Q: What is the target, and how does the starting design sit on it?

A: The target is an EAL domain-containing protein from Bradyrhizobium, possibly just one domain of it, and the design is a 70-residue minibinder. All structures and outcomes here are computed, not measured.

Q: The target sequence is: MRKSPSIIPAADRLDRDMHFVLEDFSTGPAWRETDEDSTDFRTLISDLLSGQYSHPIRVVALNPLEGWSRDASEDVAQELEQRVAEGFEVTEPVREFIERFTGRPIGVQLLLPLRDF

The starting binder is: MAKFVIEKDPEDKGLSFEIYKPDGTYENEVYLSKDGKVRAEYLDKNAEELSEETISKIVKIAKFLKKFLQ

The predicted pose of the binder on its target:
């Protein structure tokens, strides 16, 4: 390998927790192409809230250099549920994703307390 | 901008993991076929090669992701 200035080796760029969304395209389920700068959890949540994903059906978290992967759909759904409780709007497919992975209907008021009295 | 791109080819049912340099040029690809064959390709001779250990980890991840595809 030629020694040249390298700011970040390829392997170091892979030592990150990344999140990828499985979408239900008309041709079948497929993993959504995602820019490296948009794979972190916070950006993924923002993109889901803004409608960037039309039909999300699963989220996987992974780290290529550490060599692990896991289904993160419940973690993502719980965060989205919290954001809806804070007043964010979501598309119907995202609402269905939240309900599927939390087991709770969207639109239920999550704020406490219940009622006066 | 670097990308970690995951694609499925319905005809071959393989998964391709593409890695791009920050300037957008293609750097590396690890391909996992349906039969479990692995290829690692580099765009040019000066690209930093991924270690066999890293490729093996990417392959394990690809197999996990493939389980969600029919």
């Amino acid at each position: 390998m030629r020694k040249s200035p390298s700011i970040i080796p390829a392997a170091d760029r892979l030592d990150r927790d990344m999140h990828f969304v499985l979408e239900d395209f008309s041709t079948g389920p497929a993993w959504r192409e995602t820019d490296e700068d948009s794979t972190d959890f916070r950006t993924l949540i923002s993109d889901l809230l803004s409608g960037q994903y039309s039909h999300p059906i699963r989220v996987v978290a992974l780290n290529p250099l550490e060599g692990w992967s896991r289904d993160a759909s419940e973690d993502v759904a719980q965060e989205l549920e919290q954001r809806v409780a804070e007043g964010f709007e979501v598309t119907e497919p995202v609402r269905e994703f939240i309900e599927r992975f939390t087991g709770r209907p969207i639109g239920v008021q999550l704020l406490l307390p219940l009622r006066d009295f | 901008m670097a990308k970690f791109v995951i694609e499925k080819d319905p005809e071959d049912k393989g998964l391709s993991f593409e890695i791009y340099k920050p300037d957008g040029t293609y750097e590396n690809e690890v391909y996992l076929s349906k039969d479990g064959k692995v290829r690692a390709e580099y765009l040019d001779k000066n690209a930093e090669e991924l270690s066999e250990e890293t490729i093996s980890k990417i392959v394990k991840i690809a197999k996990f992701l493939k389980k969600f595809l029919q």

Which parts meet?

A: The binder's helix lays I61, F64, L65 and F68 across a surface that includes target W31, V60 and L62. Its N-terminal loop follows the target's acidic E33, D35 and E36, while binder F4 rests against target L14, M18 and F20. Binder E27 forms a salt bridge with target R13.

Q: Does P22->S + A62->L + L69->E disrupt the binder's association with the target?

A: No, predicted association is promoted, and this candidate becomes the incumbent, the design that further substitutions build on. Binder L69 lay against target W31, which E69 only grazes, and positions 22 and 62 have no stable contact before or after. Binder F17 and I58 gain contacts with target L14 and P64, respectively. That nonpolar packing may help, but no single substitution can be credited.

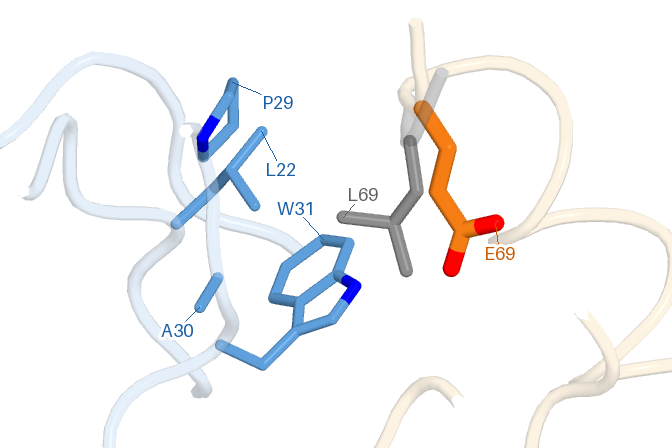
L69->E near target P29 and W31, with the old side chain gray, the new one orange and target residues blue. Only one of the repeated predictions is pictured each time, with dashes for its possible hydrogen bonds; only those that persist from model to model count as bonds in the text.

Q: How does A2->P + Y20->W bind compared with the incumbent?

A: It is predicted to bind about equally, so the incumbent stays. Proline preserves binder A2's backbone hydrogen bond with target E36, and either aromatic ring at position 20 merely brushes target R13.

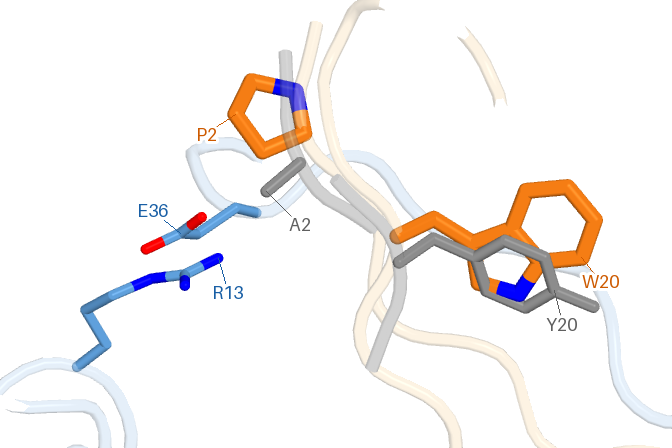
A2->P + Y20->W with target R13 and E36.

Q: True or false: F4->K + K13->G would cost the binder some binding.

A: False; it gains predicted binding, and both substitutions carry forward. Binder position 4 leaves the hydrophobic target residues L14, M18 and F20 for a salt bridge with target E33. Binder K3 takes over from A2 in backbone pairing with target E36 and also hydrogen-bonds to target D35. Position 13 has no lasting contact either way, so a better fit along the acidic loop is the likelier explanation.

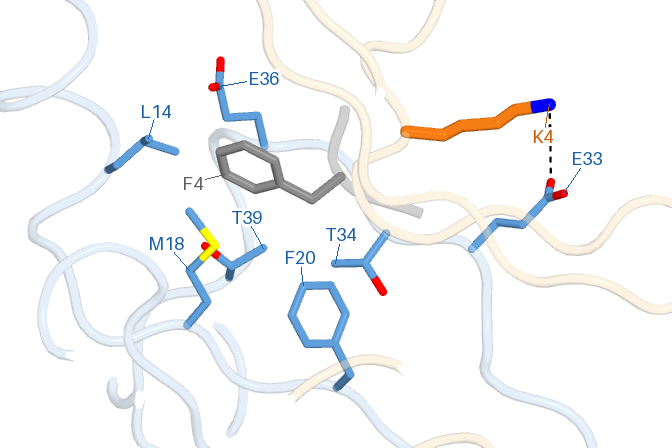
F4->K with target L14, M18, F20 and E33.

Q: Is K57->I + I61->F an improvement over the incumbent?

A: No, it is a large predicted step backward. Isoleucine cannot make binder K57's hydrogen bond to the backbone of target L65. The bulkier F61 reaches target F20 and V60 but leaves target G67 and W68. Either change could unsettle the helix.

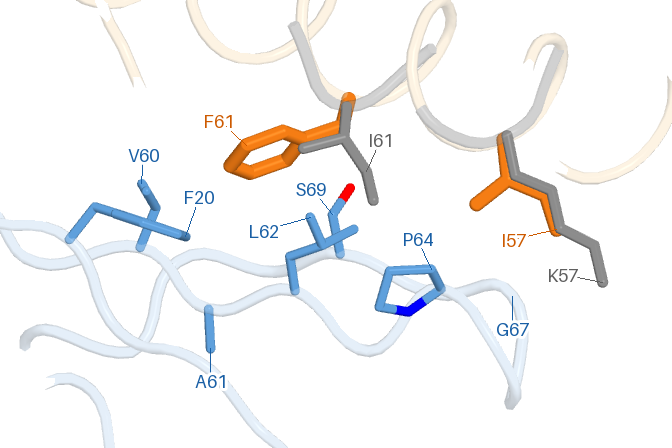
K57->I + I61->F with target F20, L62, P64 and G67.

Q: Does Y20->W + K67->E compromise recognition of the target?

A: No, modelled recognition is essentially unaffected, and the incumbent stands. Binder position 20 loses contact with target E36 but keeps its hydrogen bond to target R13, made through the backbone. Position 67 has no regular partner with either charge.

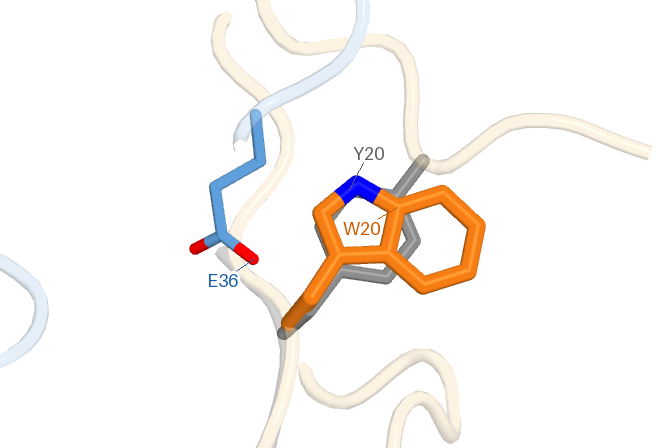
Y20->W with target E36.

Q: Does N28->H + Y42->T + K67->E disrupt association?

A: No, computed association is promoted, and all three substitutions enter the incumbent. None of these positions had a stable target contact, and now only H28 skims target A10. Elsewhere, binder F68 gains target D71 and binder F17 loses target M18. These contacts do not really explain the gain.

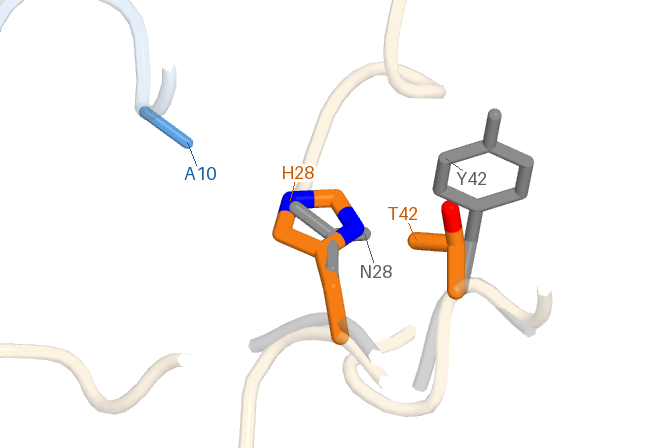
N28->H + Y42->T with target A10.

Q: Describe how K4->Q + K21->Y + K60->H binds relative to the incumbent.

A: It is predicted to bind far more weakly. Neutral Q4 gives up the salt bridge with target E33 for contacts with target R16 and M18, and binder K3 loses its backbone bonds to the acidic loop. H60 drops the lysine's hydrogen bond to target G67, while position 21 stays peripheral. Both ends of the interface may suffer.

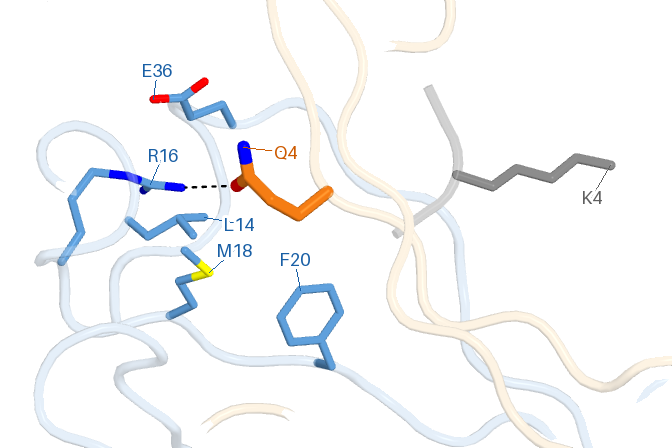
K4->Q with target R16 and M18, the old binder laid onto the new pose.

Q: True or false: K4->L + K57->N would cost some binding.

A: True, much predicted binding is lost. Binder L4 trades target E33 for target M18 and F20, and backbone pairing with target E36 reverts from binder K3 to A2. The shorter N57 still hydrogen-bonds to the target backbone but loses contact with target E66. Removing two positive charges beside acidic residues plausibly hurts.

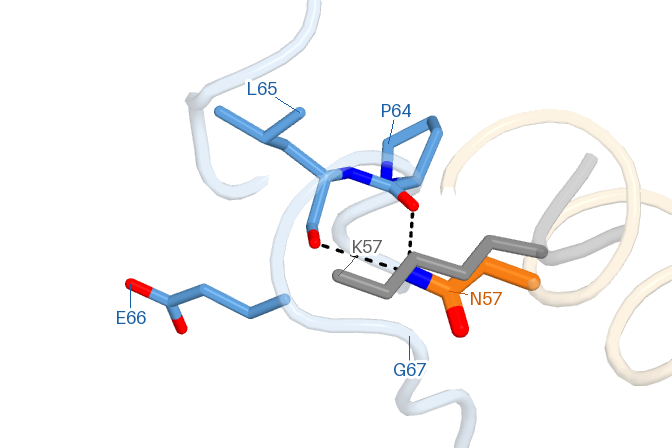
K57->N with target P64, L65, E66 and G67.

Q: Is K4->L + E27->D + E69->L an improvement?

A: No, the prediction is a big step backward. Binder D27 keeps the salt bridge with target R13, and L69 keeps contact with target W31. Suspicion falls on L4, which again abandons target E33 as the loop pairing shifts, although its effect is not isolated.

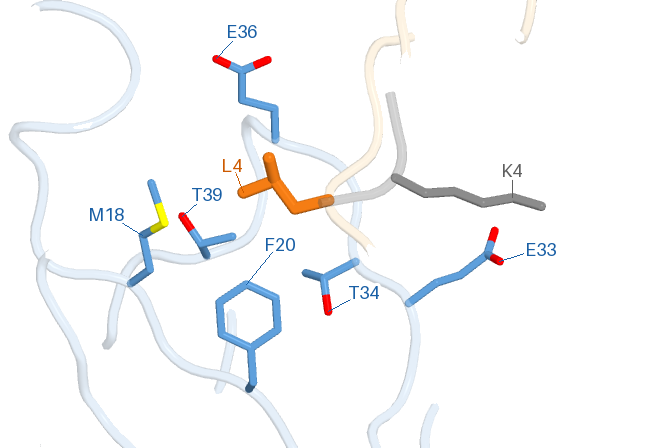
K4->L with target M18, F20 and E33.

Q: Does E27->P + K57->E + K60->A compromise recognition?

A: Yes, predicted recognition is severely compromised. The binder loses its salt bridge with target R13 and the lysines' hydrogen bonds to target L65 and G67. Proline also suits strands poorly, and binder E57 may be repelled by target E66.

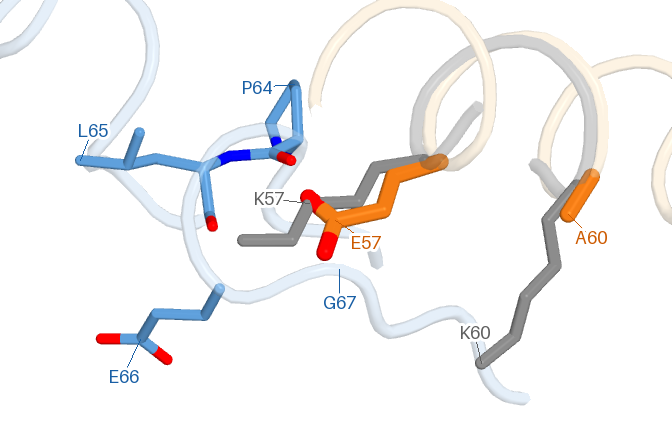
K57->E + K60->A with target L65, E66 and G67.

Q: Does E7->Q + I58->F disrupt association?

A: Yes, modelled association is badly disrupted. Binder Q7 removes a like charge near target E33, and F58 presses against target L14 and P64, which isoleucine hardly reached. Both look favorable, so they leave the result unexplained, though binder K3 does lose its backbone bond to target D35.

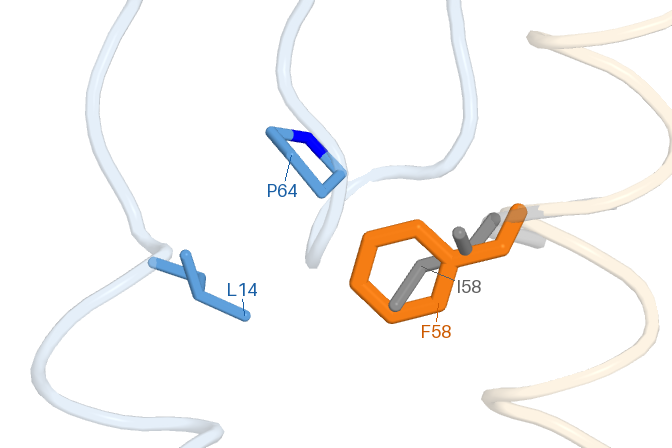
I58->F with target L14 and P64.

Q: How does K8->R + L50->F + I61->V compare with the incumbent?

A: It is expected to bind more weakly. The smaller V61 holds target L62 but loses target P64. Binder F50 adds packing against target A10 and L14, and position 8 remains marginal. Thinner packing under the helix may outweigh the additions.

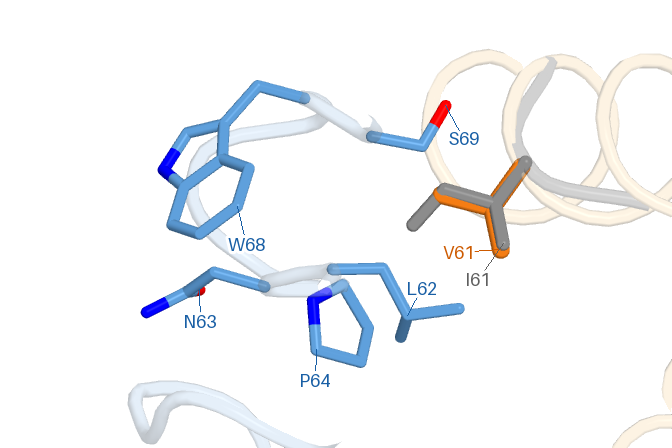
I61->V with target L62 and P64.

Q: True or false: K3->Q + L50->R + E69->R would cost some binding.

A: True, and the predicted loss is large. Binder K3 had salt bridges with target E36 and D37 as well as backbone bonds, whereas Q3 scarcely meets that loop. R50 reaches target P9, and R69 exchanges target W31 for a hydrogen bond to target P29. Losing the charge pairing is a likely contributor.

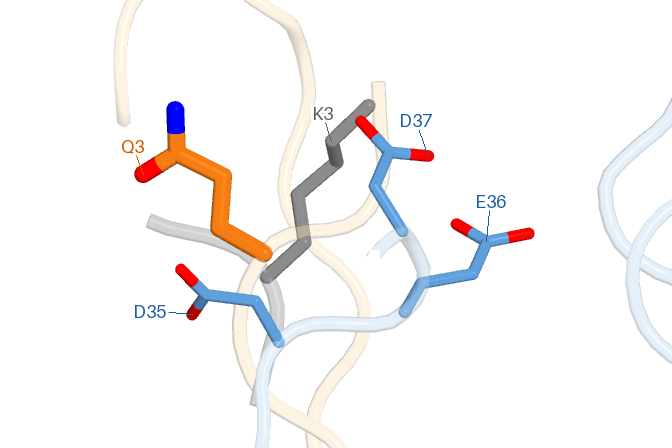
K3->Q with target D35, E36 and D37.

Q: Is V5->A + F17->E + I61->Y an improvement?

A: No, it is a major setback in the predictions. Binder A5 loses valine's packing against target F20 and E36 and its backbone bond with target T34. Charged E17 loses the ring's contact with target P64. Y61 retains target L62 and P64, so the stripped nonpolar contacts seem the likelier cause.

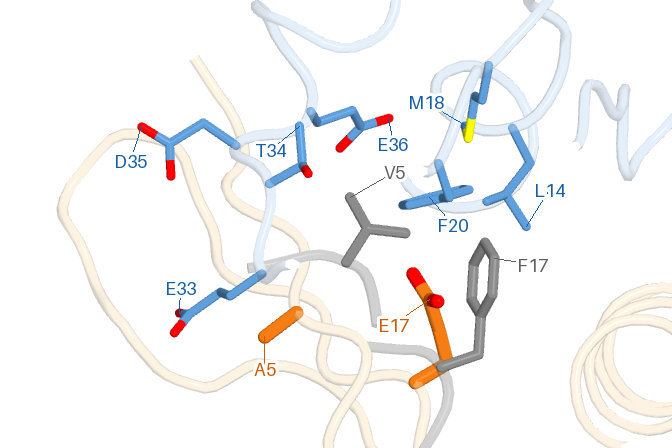
V5->A + F17->E with target F20, T34 and E36.

Q: Does I6->Y + K57->R + F64->Q compromise recognition?

A: Yes, computed recognition suffers greatly. Binder Q64 hydrogen-bonds to target S69 but gives up the ring's packing across target V60, S69 and R70. R57 keeps its bond to target L65 but loses target E66. Y6 adds contacts with target W31 and R32, yet binder K3 and V5 lose backbone bonds, perhaps displaced by their larger neighbor.

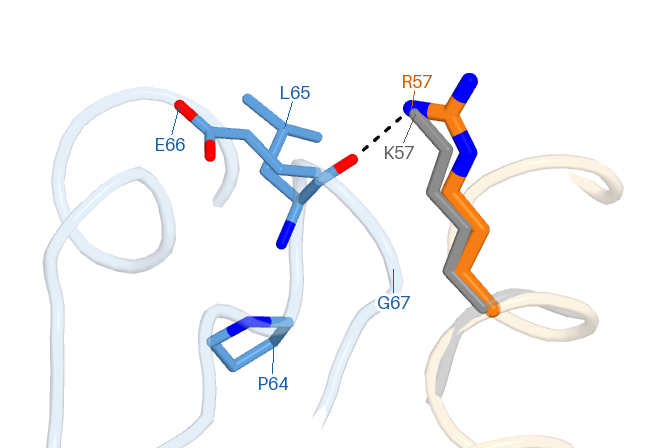
K57->R with target L65, E66 and G67.

Q: Does K3->R + I19->S + F64->Y disrupt association?

A: Yes, predicted association falls sharply. Binder R3 stays positive but pairs with target E33 instead of E36 and D37, and binder V5 loses its hold. Small, polar S19 no longer reaches target L14. Y64 keeps the ring's contacts and adds a hydrogen bond to target D71, making it the least obvious cause.

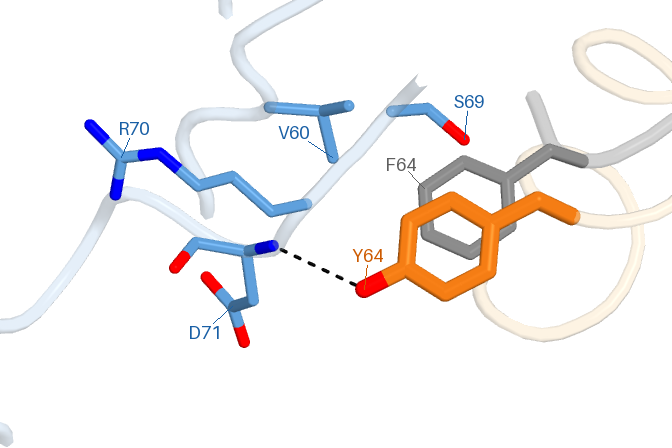
F64->Y with target V60, S69, R70 and D71.

Q: Describe how K4->R + F17->D binds relative to the incumbent.

A: It is modelled to bind far more weakly, in a shifted pose. Binder R4 bridges to target E36 in place of E33, and D17 loses target P64. Positive charge alone may not preserve the loop's arrangement, but removing the ring at position 17 could also drive the shift.

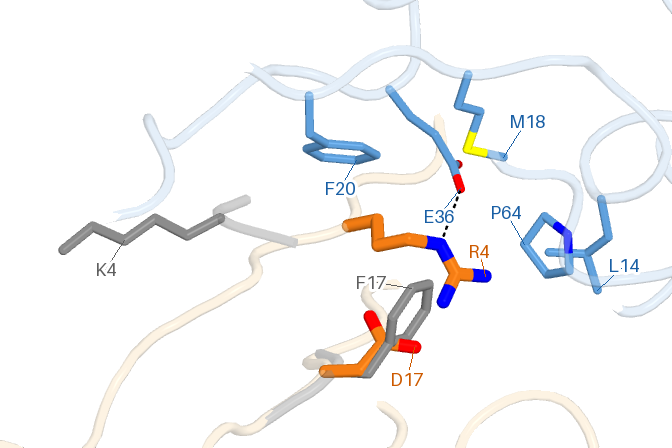
K4->R + F17->D with target F20, E36 and P64, the old binder laid onto the new pose.

Q: True or false: K4->F + E27->D would cost some binding.

A: True, predicted binding drops steeply. Binder F4 returns to target M18 and F20, the salt bridge with target E33 disappears, and binder K3 loses its backbone bonds. D27 still pairs with target R13. This mirrors the earlier gain with F4->K and supports lysine here, though the shorter aspartate may contribute.

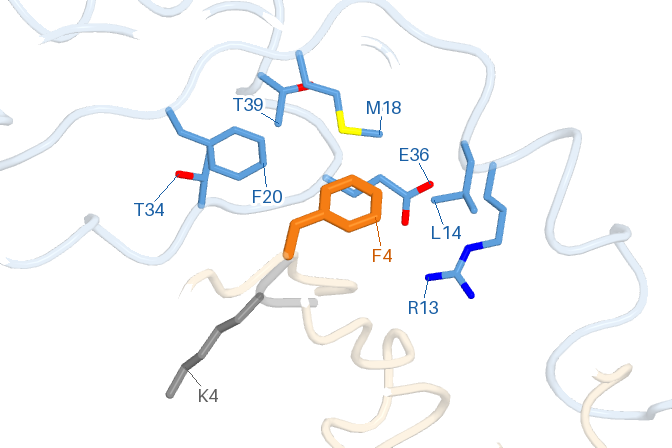
K4->F with target M18, F20, T34 and E36.

Q: Which candidate is best overall?

A: The one carrying F4->K + K13->G + P22->S + N28->H + Y42->T + A62->L + K67->E + L69->E. Its predicted binding is far better than the starting design's, and its interface is modelled with confidence.

Its sequence is: MAKKVIEKDPEDGGLSFEIYKSDGTYEHEVYLSKDGKVRAETLDKNAEELSEETISKIVKILKFLKEFEQ

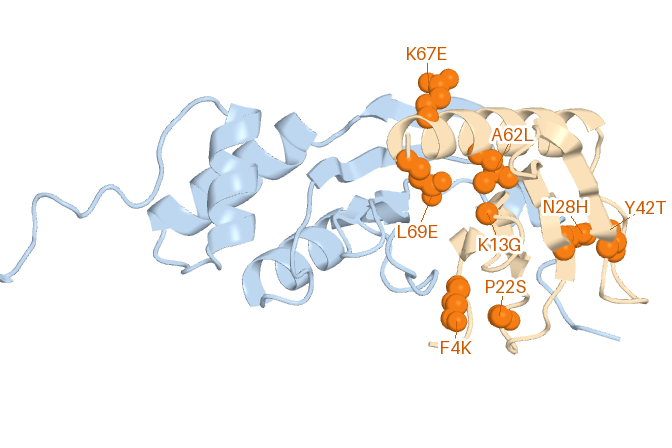
The final complex, with the target pale blue, the binder pale orange and side chains that differ from the start as orange spheres.

Q: What does this target want from a binder?

A: The predictions favor lysines at binder positions 3 and 4 facing target E33, E36 and D37, with backbone pairing along that loop. They favor nonpolar side chains nearby: V5 and I6 against target F20, F17 against target P64, and I19 against target L14. An acidic residue at position 27 complements target R13.

On the binder's helix, they favor K57 and K60 donating hydrogen bonds to the target backbone, and I61, F64, L65 and F68 covering the surface around target W31, V60 and L62.

Because substitutions come in groups, each preference is an inference. The predictions argue against replacing those four lysines, even with arginine where it is tried, against resizing I61, and against making the nonpolar contacts small or polar. Extra hydrophobic contact is no sure gain, especially when it comes at the expense of pairing with the target's acidic loop.